The binder, an antibody Fv, covers a largely helical surface of a phage tail assembly protein from Rhizobium, where small residues lie among hydrophobic side chains and acidic groups. Every structure and every effect on binding described here is predicted by computation rather than measured.

Target sequence: MKILVNGEEVELTPSEAAELAASAVVAAPTDYSVPKLTVVQRLTDEEAETVYPAMSAMPAKLRFVWDTASEIRSDSEFFGTLQAFLTGTIGPDRAAEVLQPE

Starting Fv: VH: EVQLVQSGAEVKKPGSSVKVSCKASGGTFRDSNISWVRQAPGQGLEWMGGIIPILGMANYAQKFQGRVTITADESTSTAYMELSSLRSEDTAVYYCARSNVINADNYFMLDSWGQGTLVTVSS VL: NFMLTQPHSVSESPGKTVTISCTRSSGSIGSSDMYWYQQRPGSAPTTVIYRNDKRPSGVPDRFSGSIDSSSNSASLTISGLKTEDEADYYCQSYEYSLISYVFGGGTKLTVL

Computed backbone of the complex, before any changes:
């Protein structure tokens, strides 16, 4: 469960968030999560040669978000950022394929 | 609609640097890919590089790597292009142009262009 | 990295049809989308075709774009030529592996 603090979404404590996520089916309108490992595994070896250096050159804050995420929600701000990044490195069709639900 | 307004014409000596500004209005600057494209007199369009502020990424054409620096200031919705070690063949009109990185259809379309900035390099 | 080659100039009479080619030097033309710009003297370019064959709002339907994988090229076709179509035309594509835009050399269209 997220709450607003200073206009930013703030997650509950890890145990509170985990307990709520385990007990709730989010009635979101067609939103989904995709595991980070799945995103990486969907890249071809050639695509990874472009994506990995480009991602390593991003600002530290974005790298931290990527490094700590286990999954990416389709309605999150980071999903949009990642989609823009992949579109520019592997094209719009591949970005959509890589980010599709499991 | 996004509008791009560039800084005024400049006359520079060889070996110096120039910094051209490109101020965006009427849209969300952070969602832009701002490209810099130059055109020497009577010549074609040449992409120099660009910046995507939401990603914090600047990319440069190989020809200009090491001489060009592209930056963005989100608080003023302004992109900058600085070209150093100027030579007479750098005399050109320098354009900024924008695409919207949120829409896949428009991602690579340069749909807004600044008015151009003439940079003249002469002794 | 690939190059885009256009004829230096083309000319045609009002009311006729002209086709401007844009040939990709390496890799498939279908690997990335093609964009076309019109530039009148003293003005910044404007988009006439995006994503190979689509027109932005306000561009007349007499402008059309296509790609041809057999010749590894794209084409801009302007039918019903008007004197106001006299301009320079540029194709543009994108090299994903270099995160770079690529412009063709430009074509001067003269309407006589």
């Amino acid at each position: 469960m997220k709450i607003l603090v200073n206009g930013e979404e703030v997650e509950l404590t890890p145990s509170e968030a985990a307990e709520l996520a385990a007990s709730a089916v989010v009635a979101a309108p067609t939103d989904y999560s995709v595991p980070k490992l799945t995103v990486v595994q969907r890249l071809t070896d050639e695509e990874a040669e472009t994506v990995y250096p480009a991602m390593s050159a991003m600002p530290a804050k974005l790298r931290f978000v990527w490094d700590t995420a286990s999954e990416i929600r389709s309605d999150s701000e980071f999903f949009g950022t990642l989609q823009a990044f992949l579109t520019g490195t592997i094209g719009p069709d591949r970005a959509a394929e890589v980010l599709q639900p499991e | 609609e996004v509008q791009l307004v560039q800084s005024g014409a400049e006359v520079k000596k060889p070996g110096s640097s120039v910094k051209v500004s490109c101020k965006a209005s009427g849209g969300t600057f952070r969602d832009s890919n701002i490209s810099w494209v130059r055109q020497a007199p009577g010549q074609g369009l040449e992409w120099m590089g660009g910046i995507i502020p939401i990603l914090g990424m600047a990319n440069y054409a190989q020809k200009f790597q090491g001489r060009v620096t592209i930056t963005a200031d989100e608080s003023t919705s302004t992109a900058y292009m600085e070209l150093s070690s100027l030579r007479s063949e750098d005399t050109a009109v320098y354009y900024c142009a924008r695409s919207n990185v949120i829409n896949a259809d428009n991602y690579f379309m340069l749909d807004s262009w600044g008015q151009g900035t003439l940079v003249t390099v002469s002794s | 990295n690939f190059m885009l080659t256009q004829p230096h100039s083309v000319s045609e009479s009002p009311g006729k049809t002209v086709t401007i080619s844009c040939t990709r030097s390496s890799g498939s033309i279908g690997s990335s989308d093609m964009y076309w710009y019109q530039q009148r003297p003293g003005s910044a370019p404007t988009t006439v075709i995006y994503r190979n064959d689509k027109r932005p709002s306000g561009v007349p339907d007499r402008f059309s774009g296509s790609i041809d994988s057999s010749s590894n090229s794209a084409s801009l076709t302007i039918s019903g030529l008007k004197t106001e179509d006299e301009a320079d035309y540029y194709c543009q594509s994108y090299e994903y592996s270099l995160i770079s835009y690529v412009f063709g050399g430009g074509t001067k269209l003269t309407v006589l």

The prefixes H: and L: mark the binder's heavy and light chains, and target residues carry no prefix. Numbering is sequential along each chain. Each variant is made from, and compared with, the best design so far, called the parent.

In the starting model, H:R30 of CDR-H1 forms a salt bridge with E77. In CDR-H2, H:L55 rests against T81 and F85, and H:M57 against F85. CDR-H3 meets A84, T87 and G88, while CDR-L3 follows the stretch from G88 to G91.

With H:V101->L in place, the binder is predicted to bind far worse. The CDR-H3 valine sits against A84, whereas the leucine variant cannot be placed reliably on the target. Leucine is longer and branches farther from the backbone, so it may not fit where the loop approaches the helix.

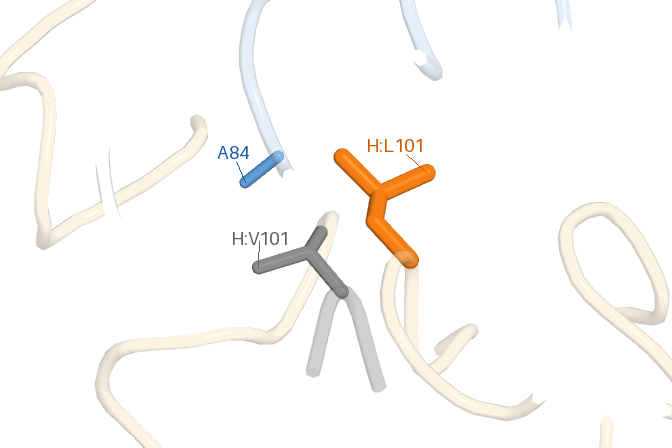
H:V101->L beside A84, with the old side chain in gray, the new one in orange and the target in blue. Dashes in these pictures mark polar contacts in a single prediction; the text goes by what most predictions agree on, which may be fewer bonds.

Following H:R30->E/H:V101->F/L:S97->Q, modelled binding is much weaker, and no dependable complex emerges. Glutamate reverses the charge that pairs with E77, phenylalanine puts a large ring where valine meets A84, and glutamine replaces a CDR-L3 serine that grazes T50. Repulsion and crowding are both plausible, but their effects cannot be separated.

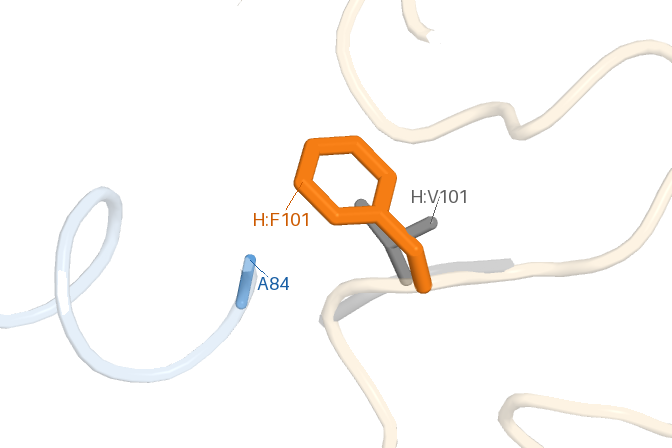
H:V101->F near A84, with the variant superimposed on the parent's pose.

For predicted binding, H:Y107->F/L:Y96->L/L:I99->N is very harmful, leaving the binder's position uncertain. In the parent, H:Y107 lies against A84, T87 and G88 and hydrogen-bonds to the backbone of A84 and G88. L:Y96 covers T89, I90 and G91, and L:I99 touches T89. The variant gives up a hydroxyl at the first site, an aromatic ring at the second and a hydrophobic side chain at the third, any of which could matter.

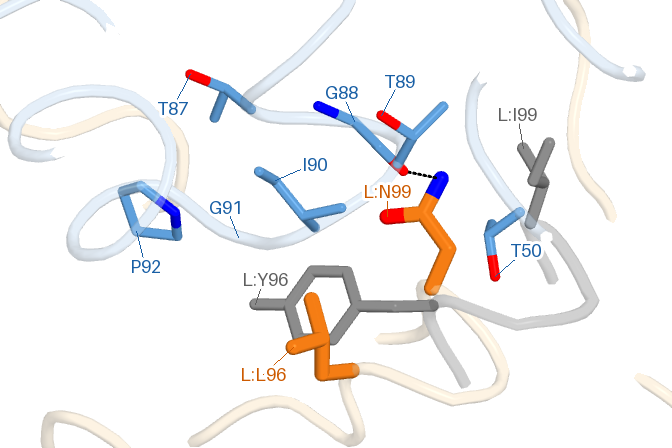
L:Y96->L/L:I99->N with T50 and the segment from T87 to P92.

With H:G56->M/H:V101->F/L:Y96->I, the binder is expected to bind far worse and has no well-defined orientation. The CDR-H2 glycine only brushes P59, but methionine adds bulk and restricts the backbone. The other mutations again enlarge the residue facing A84 and remove the ring over T89 to G91, so several causes are possible.

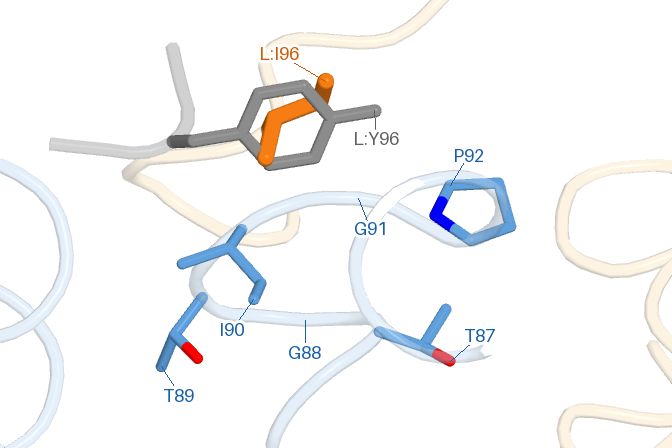
L:Y96->I with target residues T87 through P92.

Following H:I54->L, the binder is predicted to bind more strongly. This CDR-H2 isoleucine makes only glancing contact with L62 and T81, while leucine settles against T81. The side chains are isomers, which suggests that the gain comes from shape, with the shifted branch better placed to meet the threonine. This variant becomes the parent.

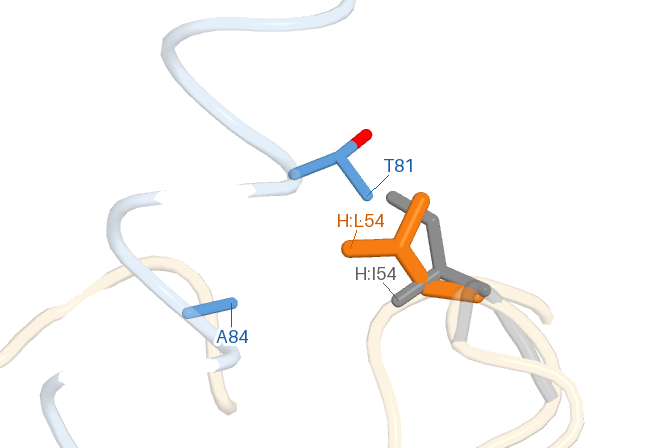
H:I54->L with T81 and A84.

For computed binding, H:I102->L/H:A104->P/L:I99->R is beneficial. In CDR-H3, H:L102 lightly touches G80 and A84, where isoleucine has no persistent partner, and H:P104 extends the alanine's faint contact with P92 to Q83 and T87. Proline may also stiffen the loop. L:R99 preserves the packing against T89 and adds a hydrogen bond to it.

Elsewhere, L:R51 of CDR-L2 gains a salt bridge with D93, and L:Y96 reaches G88. H:M57 leaves F85, H:F108 leaves G88, and L:Y94 loses its hydrogen bond to the G88 backbone. No single mutation can be credited for this rearrangement, and all three are carried forward.

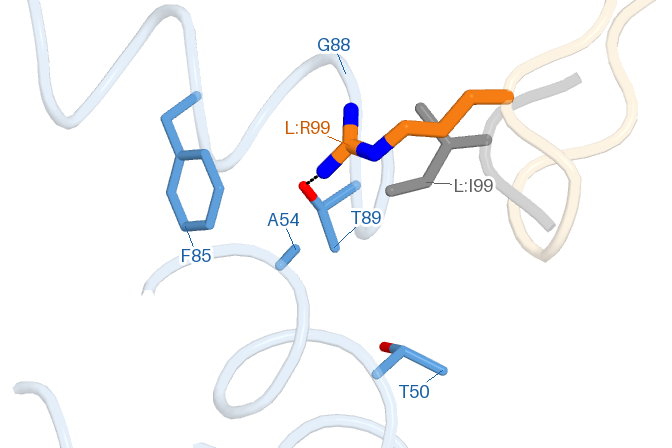
L:I99->R with T50, A54, F85, G88 and T89.

With H:L102->W/H:Y107->I/L:R99->K in place, predicted binding is far worse, and the complex cannot be modelled with confidence. Tryptophan adds considerable bulk near G80 and A84, and lysine may not reproduce the arginine's hydrogen bond to T89. Isoleucine offers neither the ring nor the hydroxyl of H:Y107, which spans A84, T87 and G88 in the parent.

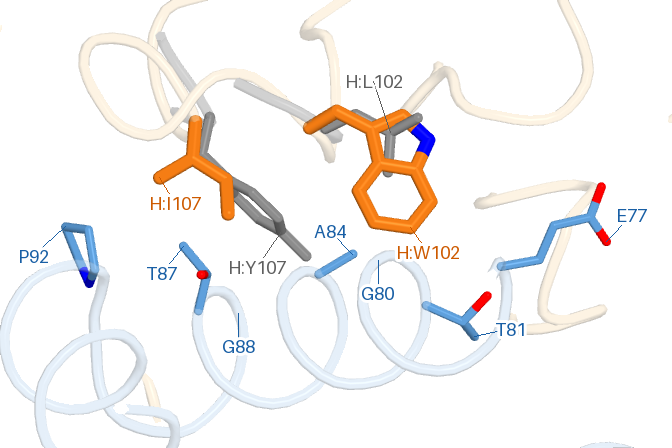
H:L102->W/H:Y107->I overlaid on the parent's pose, with E77, G80, T81, A84, T87, G88 and P92.

Following H:L54->I/H:P104->A/L:R99->I, the binder is expected to bind much more weakly. These reversions loosen the contact with T81, withdraw the light touch on Q83 and T87, and exchange the arginine's interactions with T89 for isoleucine packing against T50. L:Y96 also loses G88. The earlier contacts of H:M57, H:F108 and L:Y94 return but apparently do not compensate, which supports the parent's three residues as a group.

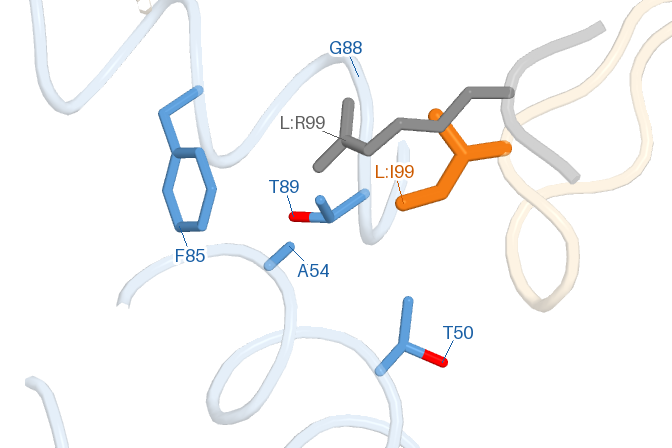
L:R99->I with T50, A54, F85, G88 and T89.

For modelled binding, L:Y94->H is harmful. Tyrosine and histidine both merely graze G88, but the nearby L:Y96 no longer packs against that glycine. The larger ring may therefore act indirectly, helping to hold CDR-L3 in position.

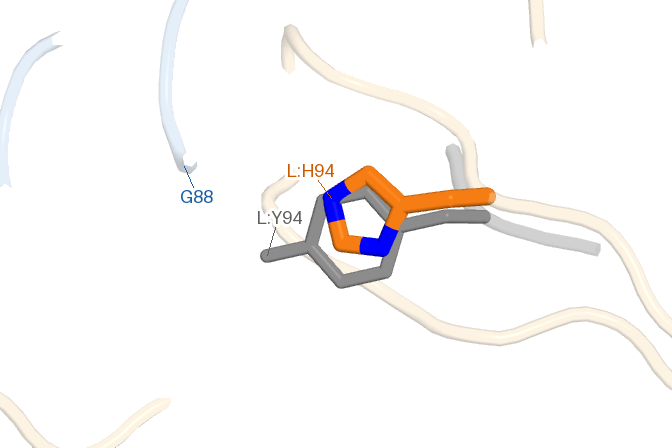
L:Y94->H beside G88.

With H:Y107->S/L:Y94->T/L:R99->S, the binder is predicted to bind far worse. H:S107 only skims T87 and P92, losing the tyrosine's packing and its hydrogen bond to the A84 backbone. L:T94 has no stable contact, L:S99 trades T89 for a hydrogen bond to the G88 backbone, and L:Y96 comes away from G88 and T89. New interactions appear, as H:R30 pairs with E77, H:M57 meets A57 and the H:L102 backbone hydrogen-bonds to Q83. These scattered gains seem a poor substitute for aromatic coverage of the helix.

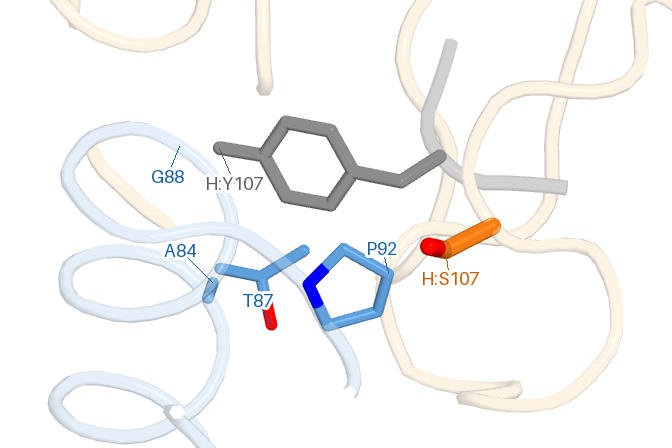
H:Y107->S with A84, T87, G88 and P92.

Following H:A58->I/L:E95->D/L:R99->K, computed binding is stronger. Neither H:58 in CDR-H2 nor L:95 in CDR-L3 makes lasting contact with the target before or after, and lysine gives up the arginine's hold on T89. H:F108 regains G88, while H:Y107 loses its hydrogen bond to the A84 backbone. These contacts do not explain the improvement. The variant becomes the parent, with all three mutations retained.

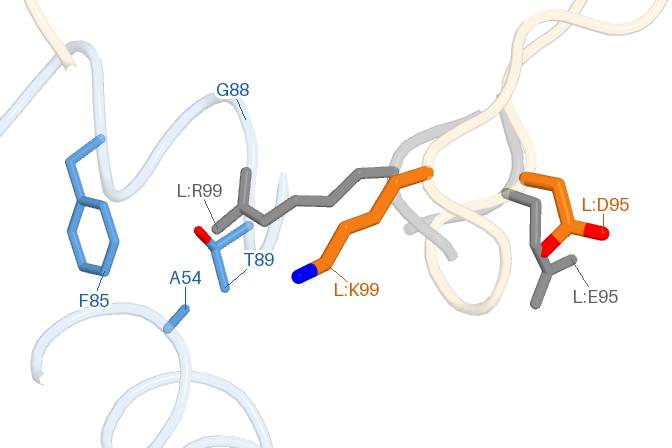
L:R99->K/L:E95->D with A54, F85, G88 and T89.

For predicted binding, H:V101->F/L:D33->Y/L:Y96->T is strongly detrimental, and no reliable binding mode is found. Large rings replace the valine against A84 and the CDR-L1 aspartate at the edge of P92, while a short threonine replaces the ring over G88, T89 and G91. Crowding, lost coverage or both could be responsible.

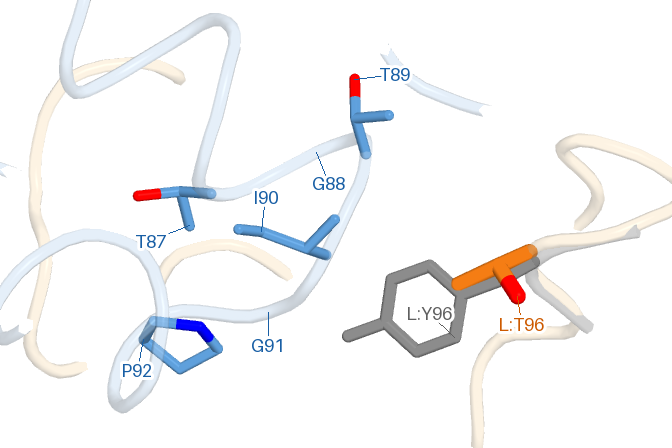
L:Y96->T superimposed on the parent's pose, with T87 through P92.

With H:L102->K in place, the binder is expected to bind about as well as before. Leucine only brushes G80 and A84, whereas lysine lies against G80 and forms a salt bridge with E77. The cost of desolvating the charges and ordering a flexible side chain may cancel the benefit. The parent keeps leucine.

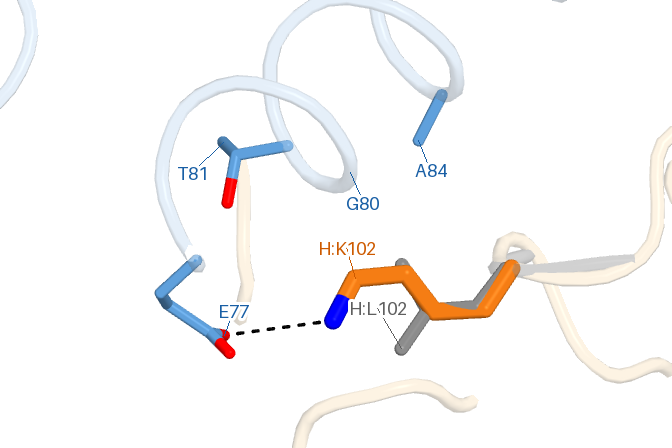
H:L102->K with E77, G80, T81 and A84.

Following L:D33->N, modelled binding is weaker. Both residues make only marginal contact with P92, but L:R51 loses its packing against P92 and H:F108 loses G88, although H:Y107 recovers its hydrogen bond to the A84 backbone. Because the mutation removes a charge with little change in size, the aspartate may help to position nearby binder residues, possibly L:R51.

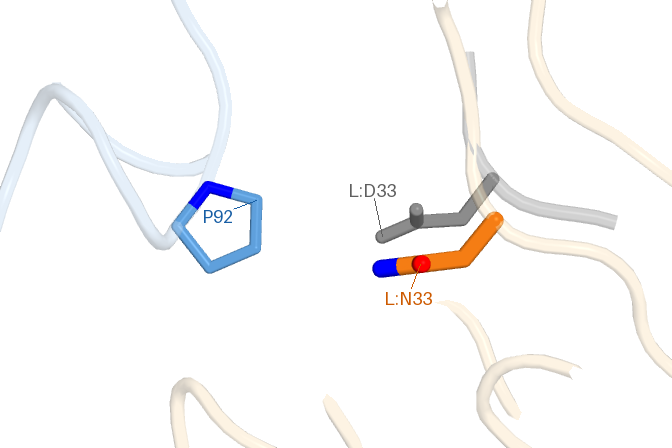
L:D33->N beside P92.

For computed binding, H:L54->G/H:L55->Q/H:L102->R is very harmful. Glycine abandons T81 and is left grazing L62. Glutamine replaces the leucine's firm contact on F85 with faint ones on P59, T81, A84 and F85. H:R102 gains a salt bridge with E77, packing against G80 and a hydrogen bond to T81, so the loss of hydrophobic contact in CDR-H2 is the likelier cause, though it is not tested alone.

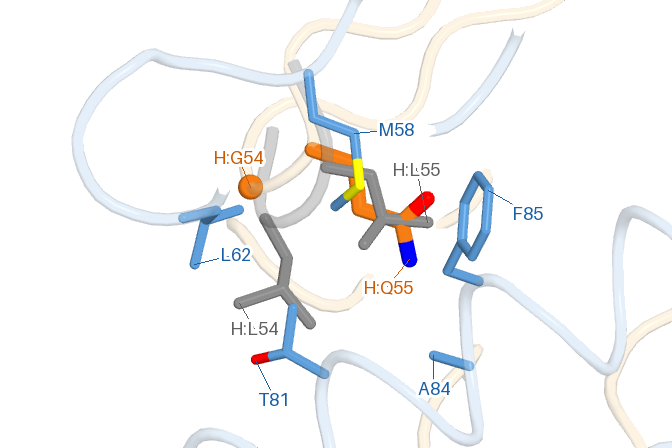
H:L55->Q/H:L54->G with M58, L62, T81, A84 and F85.

With H:Y107->T, the binder is predicted to bind far worse and no longer adopts a trustworthy pose. This single mutation isolates the importance of the tyrosine. In the parent it covers A84, T87 and G88 without a hydrogen bond to the target backbone, so its value probably lies in the broad ring, which can lie close to a helix where the side chains are small.

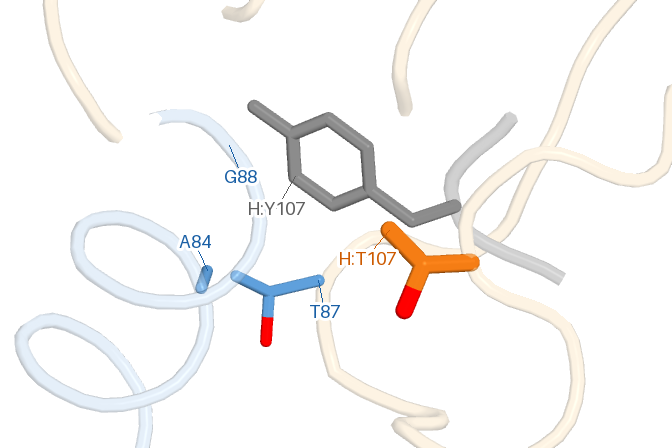
H:Y107->T with A84, T87 and G88.

The best design overall carries H:I54->L/H:A58->I/H:I102->L/H:A104->P/L:E95->D/L:I99->K. It is predicted to bind far better than the starting Fv, and its interface is modelled with confidence.

Final Fv: VH: EVQLVQSGAEVKKPGSSVKVSCKASGGTFRDSNISWVRQAPGQGLEWMGGIIPLLGMINYAQKFQGRVTITADESTSTAYMELSSLRSEDTAVYYCARSNVLNPDNYFMLDSWGQGTLVTVSS VL: NFMLTQPHSVSESPGKTVTISCTRSSGSIGSSDMYWYQQRPGSAPTTVIYRNDKRPSGVPDRFSGSIDSSSNSASLTISGLKTEDEADYYCQSYDYSLKSYVFGGGTKLTVL

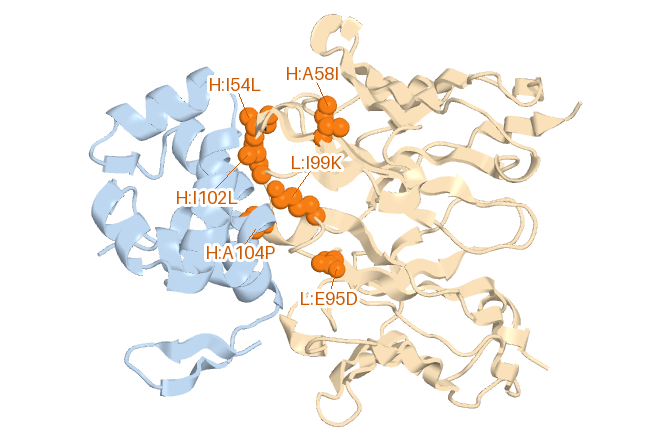
The whole final complex, with the target in pale blue, the binder in pale orange and the side chains that differ from the start as orange spheres.

The predictions favor a binder that fits closely over the target from T81 to D93, with aromatic side chains covering the small residues at the center. H:Y107 lies on A84, T87 and G88, H:F108 on T87 and G88, and L:Y96 on G88, T89 and G91. Aliphatic residues of suitable shape complete the surface: H:L54 on T81, H:L55 on F85, the compact H:V101 on A84 and H:P104 on Q83. At one end, the long, positively charged L:R51 rests against P92 and pairs with D93. Tyrosine is preferred to histidine at L:94, and aspartate to asparagine at L:33, even though both positions scarcely reach the target.

The predictions disfavor enlarging H:V101 or replacing H:Y107 with a small residue. They also argue against removing the ring of L:Y96 or the hydrophobic side chains at H:54 and H:55, although that evidence comes only from combined mutations. An added salt bridge to E77 brings no evident gain in predicted binding and does not rescue variants that lose packing along the helix.